# Substitutions in an antibody Fv against a DUF4274 protein

The target is a DUF4274 domain-containing protein from Alphaproteobacteria.

Target sequence: MDTAGTMELEPDYRRLKAAWELGYRNREDALHLLFLAWMHWADPPFVTGMTDDPDAENLWLAIFSYFDGEDSADAEFLHVAGLMACIFPWGLGDEVEWASRATRMKERSLDLKPDGFSPEDFLGRSDYGDYFAHQARVSAAQ

Starting Fv, with the heavy and light chains each numbered sequentially: VH: EVKLEESGGGLVQPGGSMKLSCAASGFDSSAHFMDWVRQSPEKGLEWVAEISNSLQNYATNYAESVKGRFTISRDDSRSVVYLQMNNLKPEDTGIYYCTGRRLAYWGQGTTLTVSS VL: DIVLTQSPASLAVSLGQRATISCRASESISVEGYTGLNWFQQKAGQPPKFLIYAASNLVSGVPARFSGSGSGTDFSLIIHPVEEDDTAVYFCQQRYRSRITFGGGTKLEIK

Every structure and outcome here comes from computation, and none from experiment.

## Mutant 1: heavy Tyr105 to Phe

Heavy Tyr105 lies in CDR-H3. The starting design has no reliable modelled placement on the target, so this residue has no known partners. Could you say whether Tyr105 to Phe is likely to hurt the interaction?

Prediction: Yes, it likely hurts it.

The placement stays uncertain. Phe keeps the ring and drops the hydroxyl, but no contacts explain why that matters.

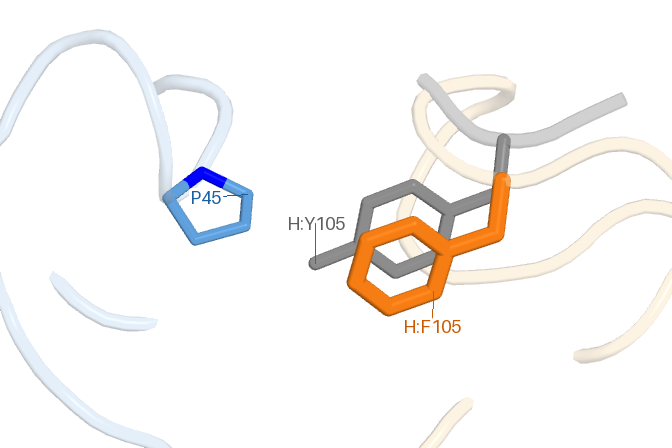
Heavy Tyr105 to Phe with target Pro45, showing the old side chain in gray, the new one in orange and target residues in blue. Here and below, any dashes link polar atoms that lie close in one sampled model; the text follows the consensus of the predictions, so the two can differ.

## Mutant 2: light Glu32 to Arg

The current lead is still the starting design, where light Glu32, in CDR-L1, has no assignable contacts. Does Glu32 to Arg weaken predicted binding?

Prediction: Yes, it does.

Reversing the charge yields no dependable pose, so the cause remains open.

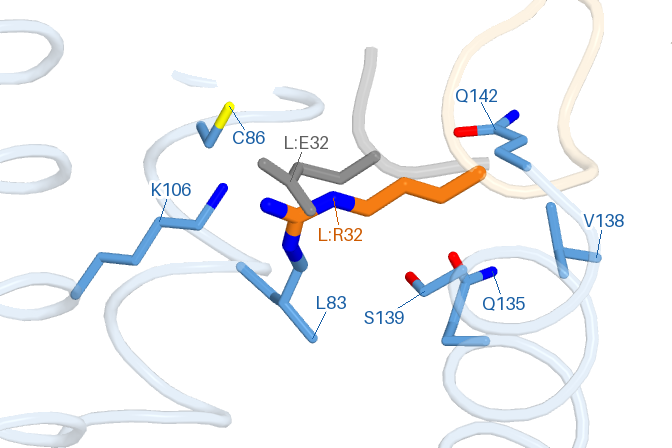
Light Glu32 to Arg with target Leu83, Cys86 and Lys106.

## Mutant 3: light Gly33 to Asp and light Tyr34 to Asp

These CDR-L1 neighbors also lack established partners. So if we introduce both aspartates, does modelled binding go down?

Prediction: Yes, it drops.

The complex remains unsettled. The pair trades a flexible glycine and an aromatic ring for negative charge, which may suit this acidic target poorly, though no contacts support that idea.

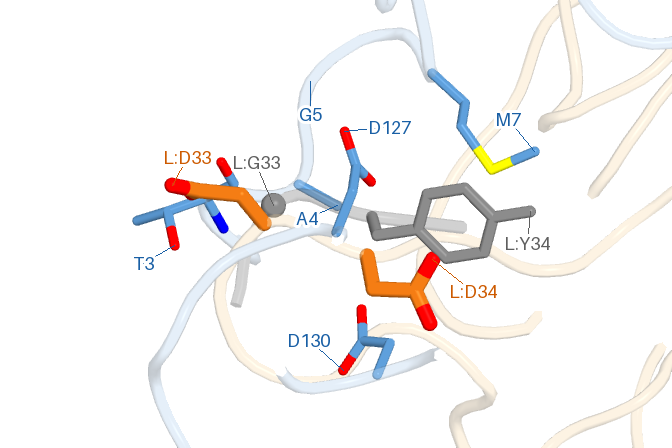
Light Gly33 to Asp and Tyr34 to Asp with target Met7, Asp127 and Asp130, the old binder overlaid on the new pose.

## Mutant 4: light Val31 to Ser

Light Val31 is a small hydrophobic residue in CDR-L1, again with no contacts to go on. Is the Val31 to Ser mutant expected to be a stronger binder than the current lead, or a weaker one?

Prediction: A weaker one.

Serine offers less nonpolar surface, but without a trustworthy pose that explanation is a guess.

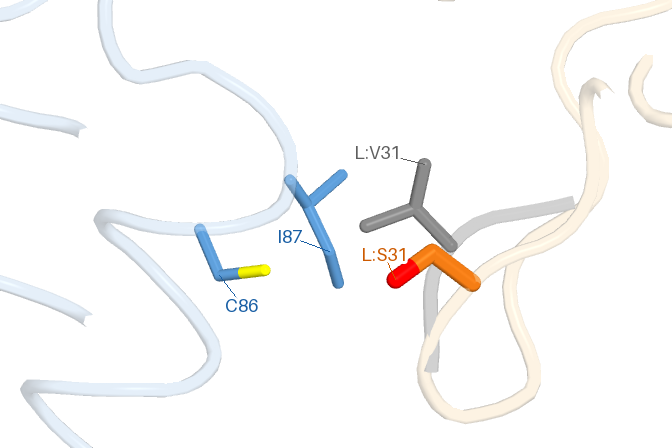
Light Val31 to Ser with target Cys86 and Ile87.

## Mutant 5: heavy His32 to Tyr

Heavy His32 sits in CDR-H1, with its partners likewise undefined. Which direction does the predicted affinity move with His32 to Tyr?

Prediction: Upward, by a large margin.

The Fv now settles into a well-defined pose, with heavy Tyr32 resting against target Asp52 and hydrogen bonding to it. Tyrosine reaches farther than histidine, and its hydroxyl is a good donor for a carboxylate, so it plausibly anchors the loop. This mutant becomes the current lead.

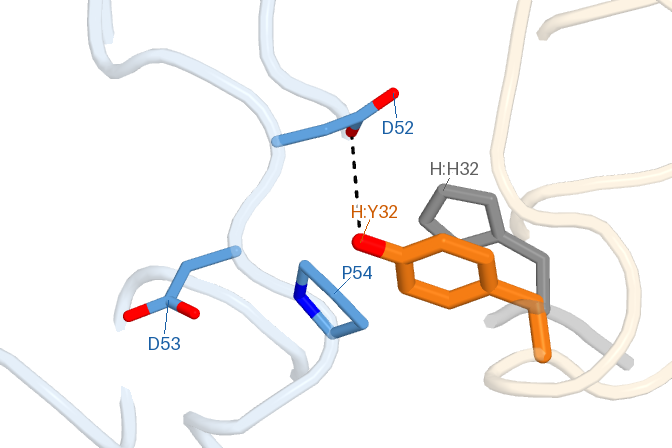
Heavy His32 to Tyr with target Asp52, Asp53 and Pro54.

## Mutant 6: heavy Arg101 to Val and light Glu32 to Met

In the current lead, heavy Arg101 of CDR-H3 forms a salt bridge with target Asp52, hydrogen bonds to the backbone of target His40 and Asp43, and touches target Pro45. Light Glu32 lies against target Leu83 and pairs with target Lys106. If we make both substitutions, do we lose predicted affinity?

Prediction: Yes, affinity falls sharply.

The pose is no longer reliable. Neither nonpolar replacement can form a salt bridge, which is a likely cause, but their shares cannot be separated.

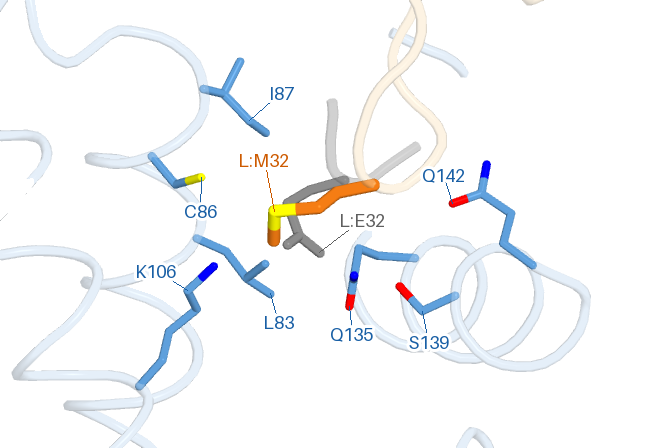
Light Glu32 to Met with target Leu83, Ile87 and Lys106, the mutant overlaid on the earlier design's pose.

## Mutant 7: heavy Leu55 to Val

Heavy Leu55, in CDR-H2, leans on target Glu57 and Asn58. Is Leu55 to Val likely to hurt the interaction?

Prediction: Yes, it probably does.

Valine touches the same residues, but other contacts disappear: heavy Asp28 with target Pro54, heavy Arg102 with target Ala42, and the hydrogen bond from heavy Arg101 to the target Asp43 backbone. The shorter side chain may change how the heavy chain seats in this particular design.

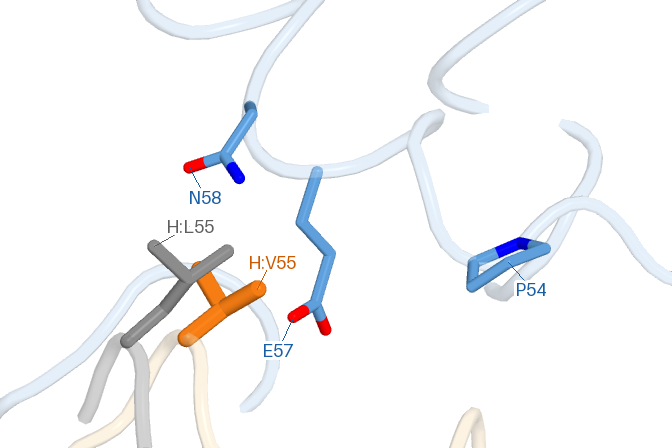
Heavy Leu55 to Val with target Pro54, Glu57 and Asn58.

## Mutant 8: heavy Leu55 to Met and light Tyr53 to Lys

Heavy Leu55 still contacts target Glu57 and Asn58. Light Tyr53, a framework residue, rests on target Val47 and hydrogen bonds to its backbone. Does this pair of substitutions weaken modelled binding?

Prediction: Yes, severely.

No convincing placement survives. Flexible, charged lysine may be a poor stand-in for a ring against valine, although the methionine could also be responsible.

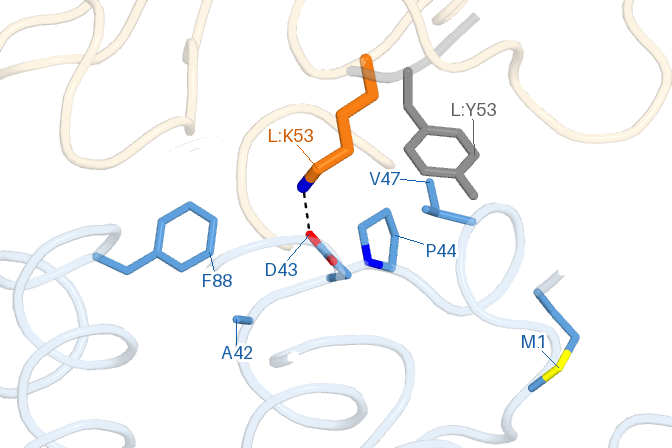
Light Tyr53 to Lys with target Asp43, Pro44 and Val47.

## Mutant 9: heavy Gln56 to Phe

Heavy Gln56, in CDR-H2, hydrogen bonds to target Glu57 and to the backbone of target Leu92 and Gly93, while nestling against those last two residues. So if we introduce Phe here, does predicted binding go down?

Prediction: Yes, it drops steeply.

The pose becomes uncertain. A phenyl ring cannot replace the amide's hydrogen bonds, so this site probably needs a polar side chain.

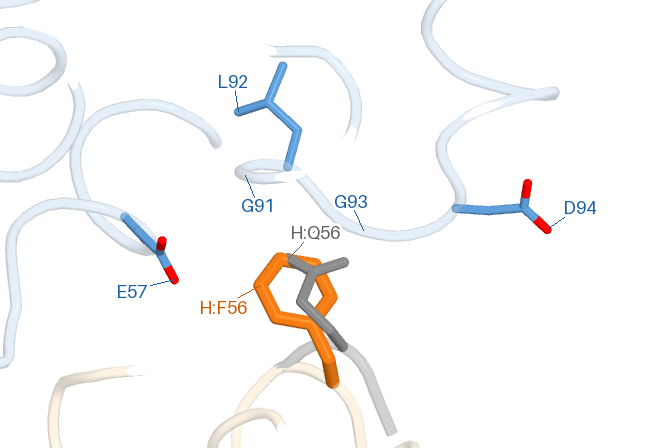
Heavy Gln56 to Phe with target Glu57, Leu92 and Gly93.

## Mutant 10: heavy Asp28 to Thr

Heavy Asp28, in CDR-H1, sits against target Pro54. Which better describes the Asp28 to Thr mutant in the model: a stronger binder than the current lead, or a weaker one?

Prediction: A stronger binder.

Threonine keeps the proline contact. Its methyl group may suit that ring, and removing a negative charge may ease repulsion from target Asp52 and Asp53.

Farther away, light Tyr53 gains contact with target Asp43 and Pro44, including a hydrogen bond to Asp43. Heavy Arg101 leaves target Pro45, and heavy Tyr105 loses a hydrogen bond to target Asp52. The current lead now carries heavy Thr28 and Tyr32.

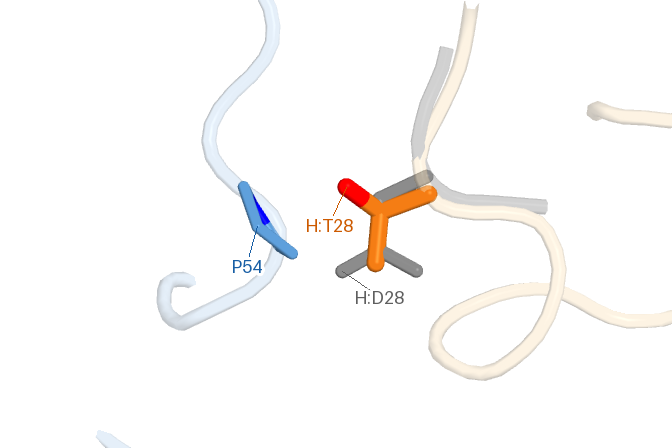
Heavy Asp28 to Thr with target Pro54.

## Mutant 11: heavy Arg102 to Leu and light Ser98 to Phe

Heavy Arg102, in CDR-H3, hydrogen bonds to the backbone of target Ala42. Light Ser98, in CDR-L3, engages target Glu95 through both its backbone and its hydroxyl. Which way does the computed affinity move with Leu and Phe at these positions?

Prediction: Downward, and a long way.

Heavy Leu102 lies against target Ala42 and Trp90, while light Phe98 keeps only the backbone bond to target Glu95. Contacts appear elsewhere, including heavy Phe33 with target Trp90, but they apparently cannot make up for the lost side-chain hydrogen bonds. Either substitution could dominate.

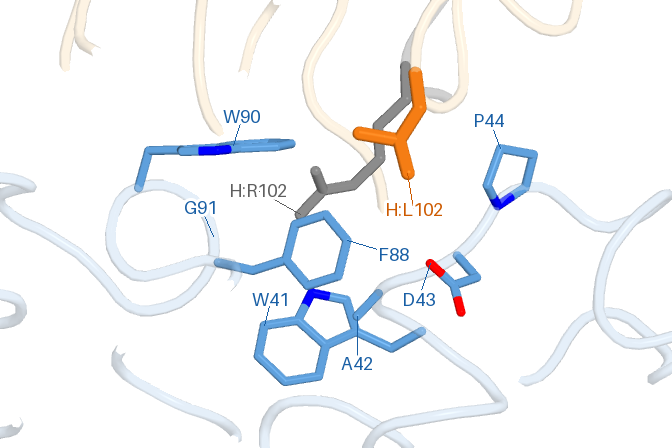
Heavy Arg102 to Leu with target Trp41, Ala42 and Trp90.

## Mutant 12: heavy Thr28 to Asp and heavy Leu55 to Trp

Heavy Thr28 touches target Pro54, and heavy Leu55 touches target Glu57 and Asn58. If we make both substitutions, do we lose predicted affinity?

Prediction: Yes, a great deal of it.

The Fv loses its defined placement. Restoring Asp28 undoes an earlier gain, yet mutant 5 holds a clear pose with Asp28 and differs from this one only at heavy position 55. Tryptophan is therefore implicated, probably because it is too bulky.

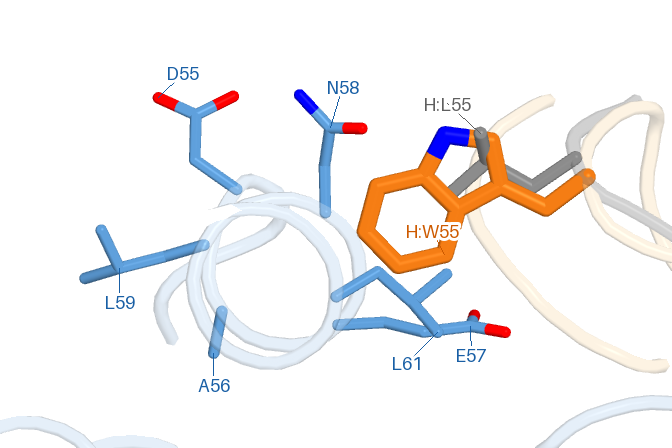
Heavy Leu55 to Trp with target Glu57, Asn58 and Leu61, the mutant overlaid on the earlier design's pose.

## Mutant 13: light Glu32 to Gln

Light Glu32 contacts target Leu83 and forms a salt bridge with target Lys106. Would you expect Glu32 to Gln to hurt the interaction?

Prediction: Yes, it likely hurts it.

Glutamine keeps the leucine contact but loses the salt bridge, and heavy Arg101 regains target Pro45. Since the shape hardly changes, the negative charge is probably what matters, consistent with the earlier results for Arg and Met here.

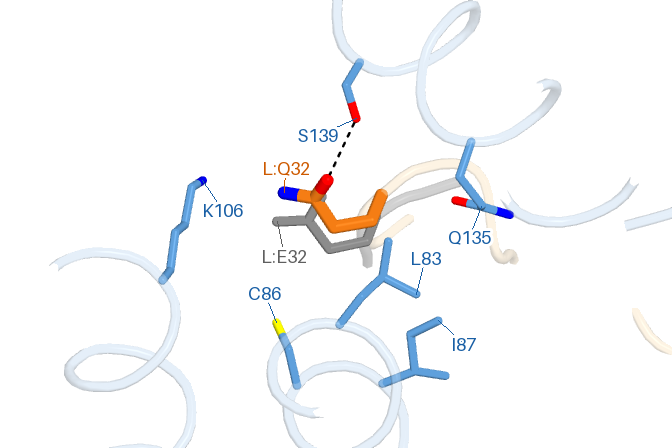
Light Glu32 to Gln with target Leu83 and Lys106.

## Mutant 14: heavy Ser52 to Lys and heavy Leu55 to Val

Within CDR-H2, heavy Ser52 has no consistent partner on the target, while heavy Leu55 meets target Glu57 and Asn58. Does the pair weaken predicted binding?

Prediction: No, it strengthens it.

Heavy Lys52 hydrogen bonds to the backbone of target Trp90 and Gly93, and heavy Val55 touches only target Glu57. Heavy Arg101 adds a bond to the target Trp41 backbone, while light Val31 loses contact with target Cys86.

Lysine's length plausibly lets it reach carbonyls that serine cannot. Val55 alone is unfavorable in an earlier lead, but Lys52 is never tried alone, so the gain belongs to the pair. Both join the current lead.

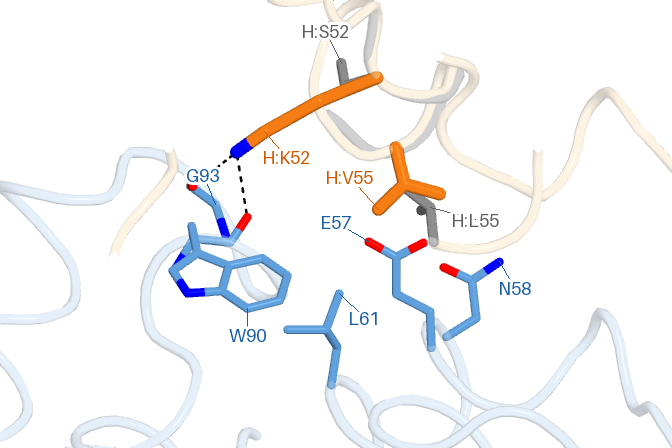
Heavy Ser52 to Lys and Leu55 to Val with target Glu57, Trp90 and Gly93.

## Mutant 15: heavy Gln56 to Phe and heavy Arg102 to Gln

Heavy Gln56 hydrogen bonds to target Glu57 and the backbone of target Leu92 and Gly93. Heavy Arg102 bonds to the target Ala42 backbone and lies against target Trp90. So if we introduce both substitutions, does modelled binding go down?

Prediction: Yes, it drops a lot.

Heavy Phe56 touches the same residues but forms no hydrogen bonds. Heavy Gln102 bonds to the backbone of target Trp41 and Ala42 and leaves target Trp90, while heavy Arg101 loses its bond to target Trp41. Phe56 is the likelier cause, given its effect alone in mutant 9, though Gln102 may contribute.

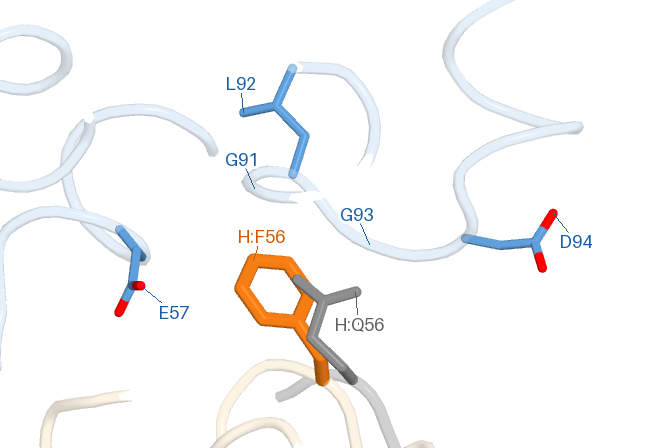
Heavy Gln56 to Phe with target Glu57, Leu92 and Gly93.

## Mutant 16: heavy Asn53 to Ser and light Tyr34 to Asn

Heavy Asn53, in CDR-H2, hydrogen bonds to target Glu57. Light Tyr34 covers target Ile87 and Phe88. Is the double mutant expected to be a stronger binder than the current lead, or a weaker one?

Prediction: A weaker one.

Heavy Ser53 preserves the hydrogen bond, but light Asn34 reaches only target Ile87. Heavy Arg101 loses its bond to target Trp41, despite small gains elsewhere around target Pro45 and Asp52. Losing aromatic contact with target Phe88 may matter, but neither substitution is isolated.

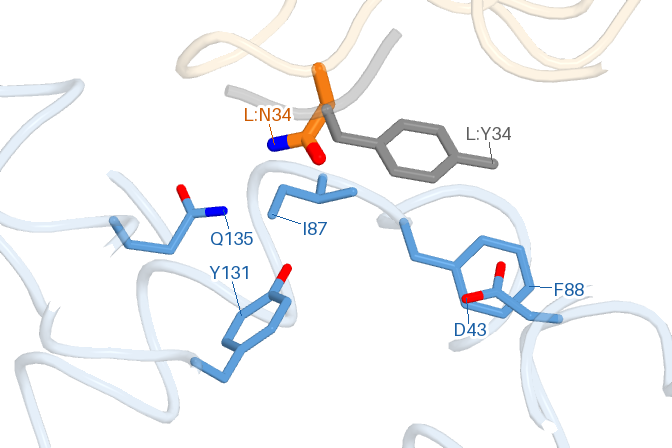
Light Tyr34 to Asn with target Ile87 and Phe88.

## The final design

Mutant 14 is the best overall, predicted to bind far better than the start and with a well-defined interface. It carries Asp28 to Thr, His32 to Tyr, Ser52 to Lys and Leu55 to Val, all in the heavy chain.

Final sequence: VH: EVKLEESGGGLVQPGGSMKLSCAASGFTSSAYFMDWVRQSPEKGLEWVAEIKNSVQNYATNYAESVKGRFTISRDDSRSVVYLQMNNLKPEDTGIYYCTGRRLAYWGQGTTLTVSS VL: DIVLTQSPASLAVSLGQRATISCRASESISVEGYTGLNWFQQKAGQPPKFLIYAASNLVSGVPARFSGSGSGTDFSLIIHPVEEDDTAVYFCQQRYRSRITFGGGTKLEIK

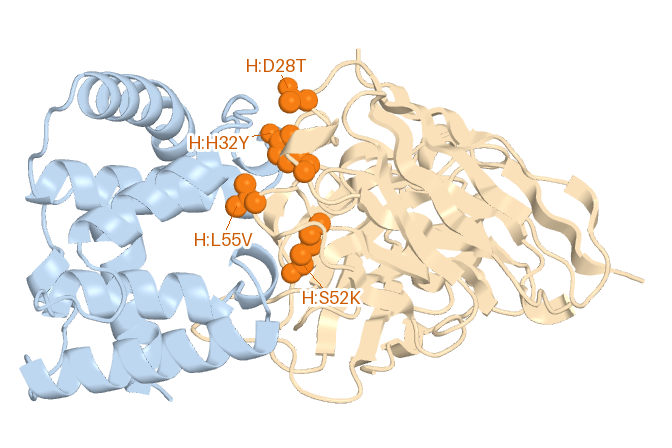
The final complex, with the target in pale blue, the binder in pale orange and side chains that differ from the start as orange spheres.

## What this target wants

The predictions favor hydrogen-bond donors facing the target's acidic side chains and exposed backbone. Heavy Tyr32 and Arg101 meet target Asp52, and heavy Arg101 and Arg102 bond to the backbone from target His40 to Asp43. Heavy Asn53 and Gln56 meet target Glu57, heavy Lys52 and Gln56 reach the backbone around target Gly93, and light Arg97 and Ser98 engage target Glu95.

They also favor keeping aromatic rings over the nonpolar patches: light Tyr34 at target Ile87 and Phe88, light Tyr53 at target Pro44 and Val47, and heavy Phe33 at target Trp41. Support here comes from contacts or paired substitutions only. Neutral Thr is preferred to Asp at heavy 28. Glu is preferred at light 32, although its salt bridge to target Lys106 is not evident in the final model.

The predictions argue against tryptophan's bulk at heavy 55, where Val is favored only alongside Lys52. Above all, they disfavor trading hydrogen-bonding side chains for hydrophobic ones, most clearly at heavy 56, even when the replacement still touches the target.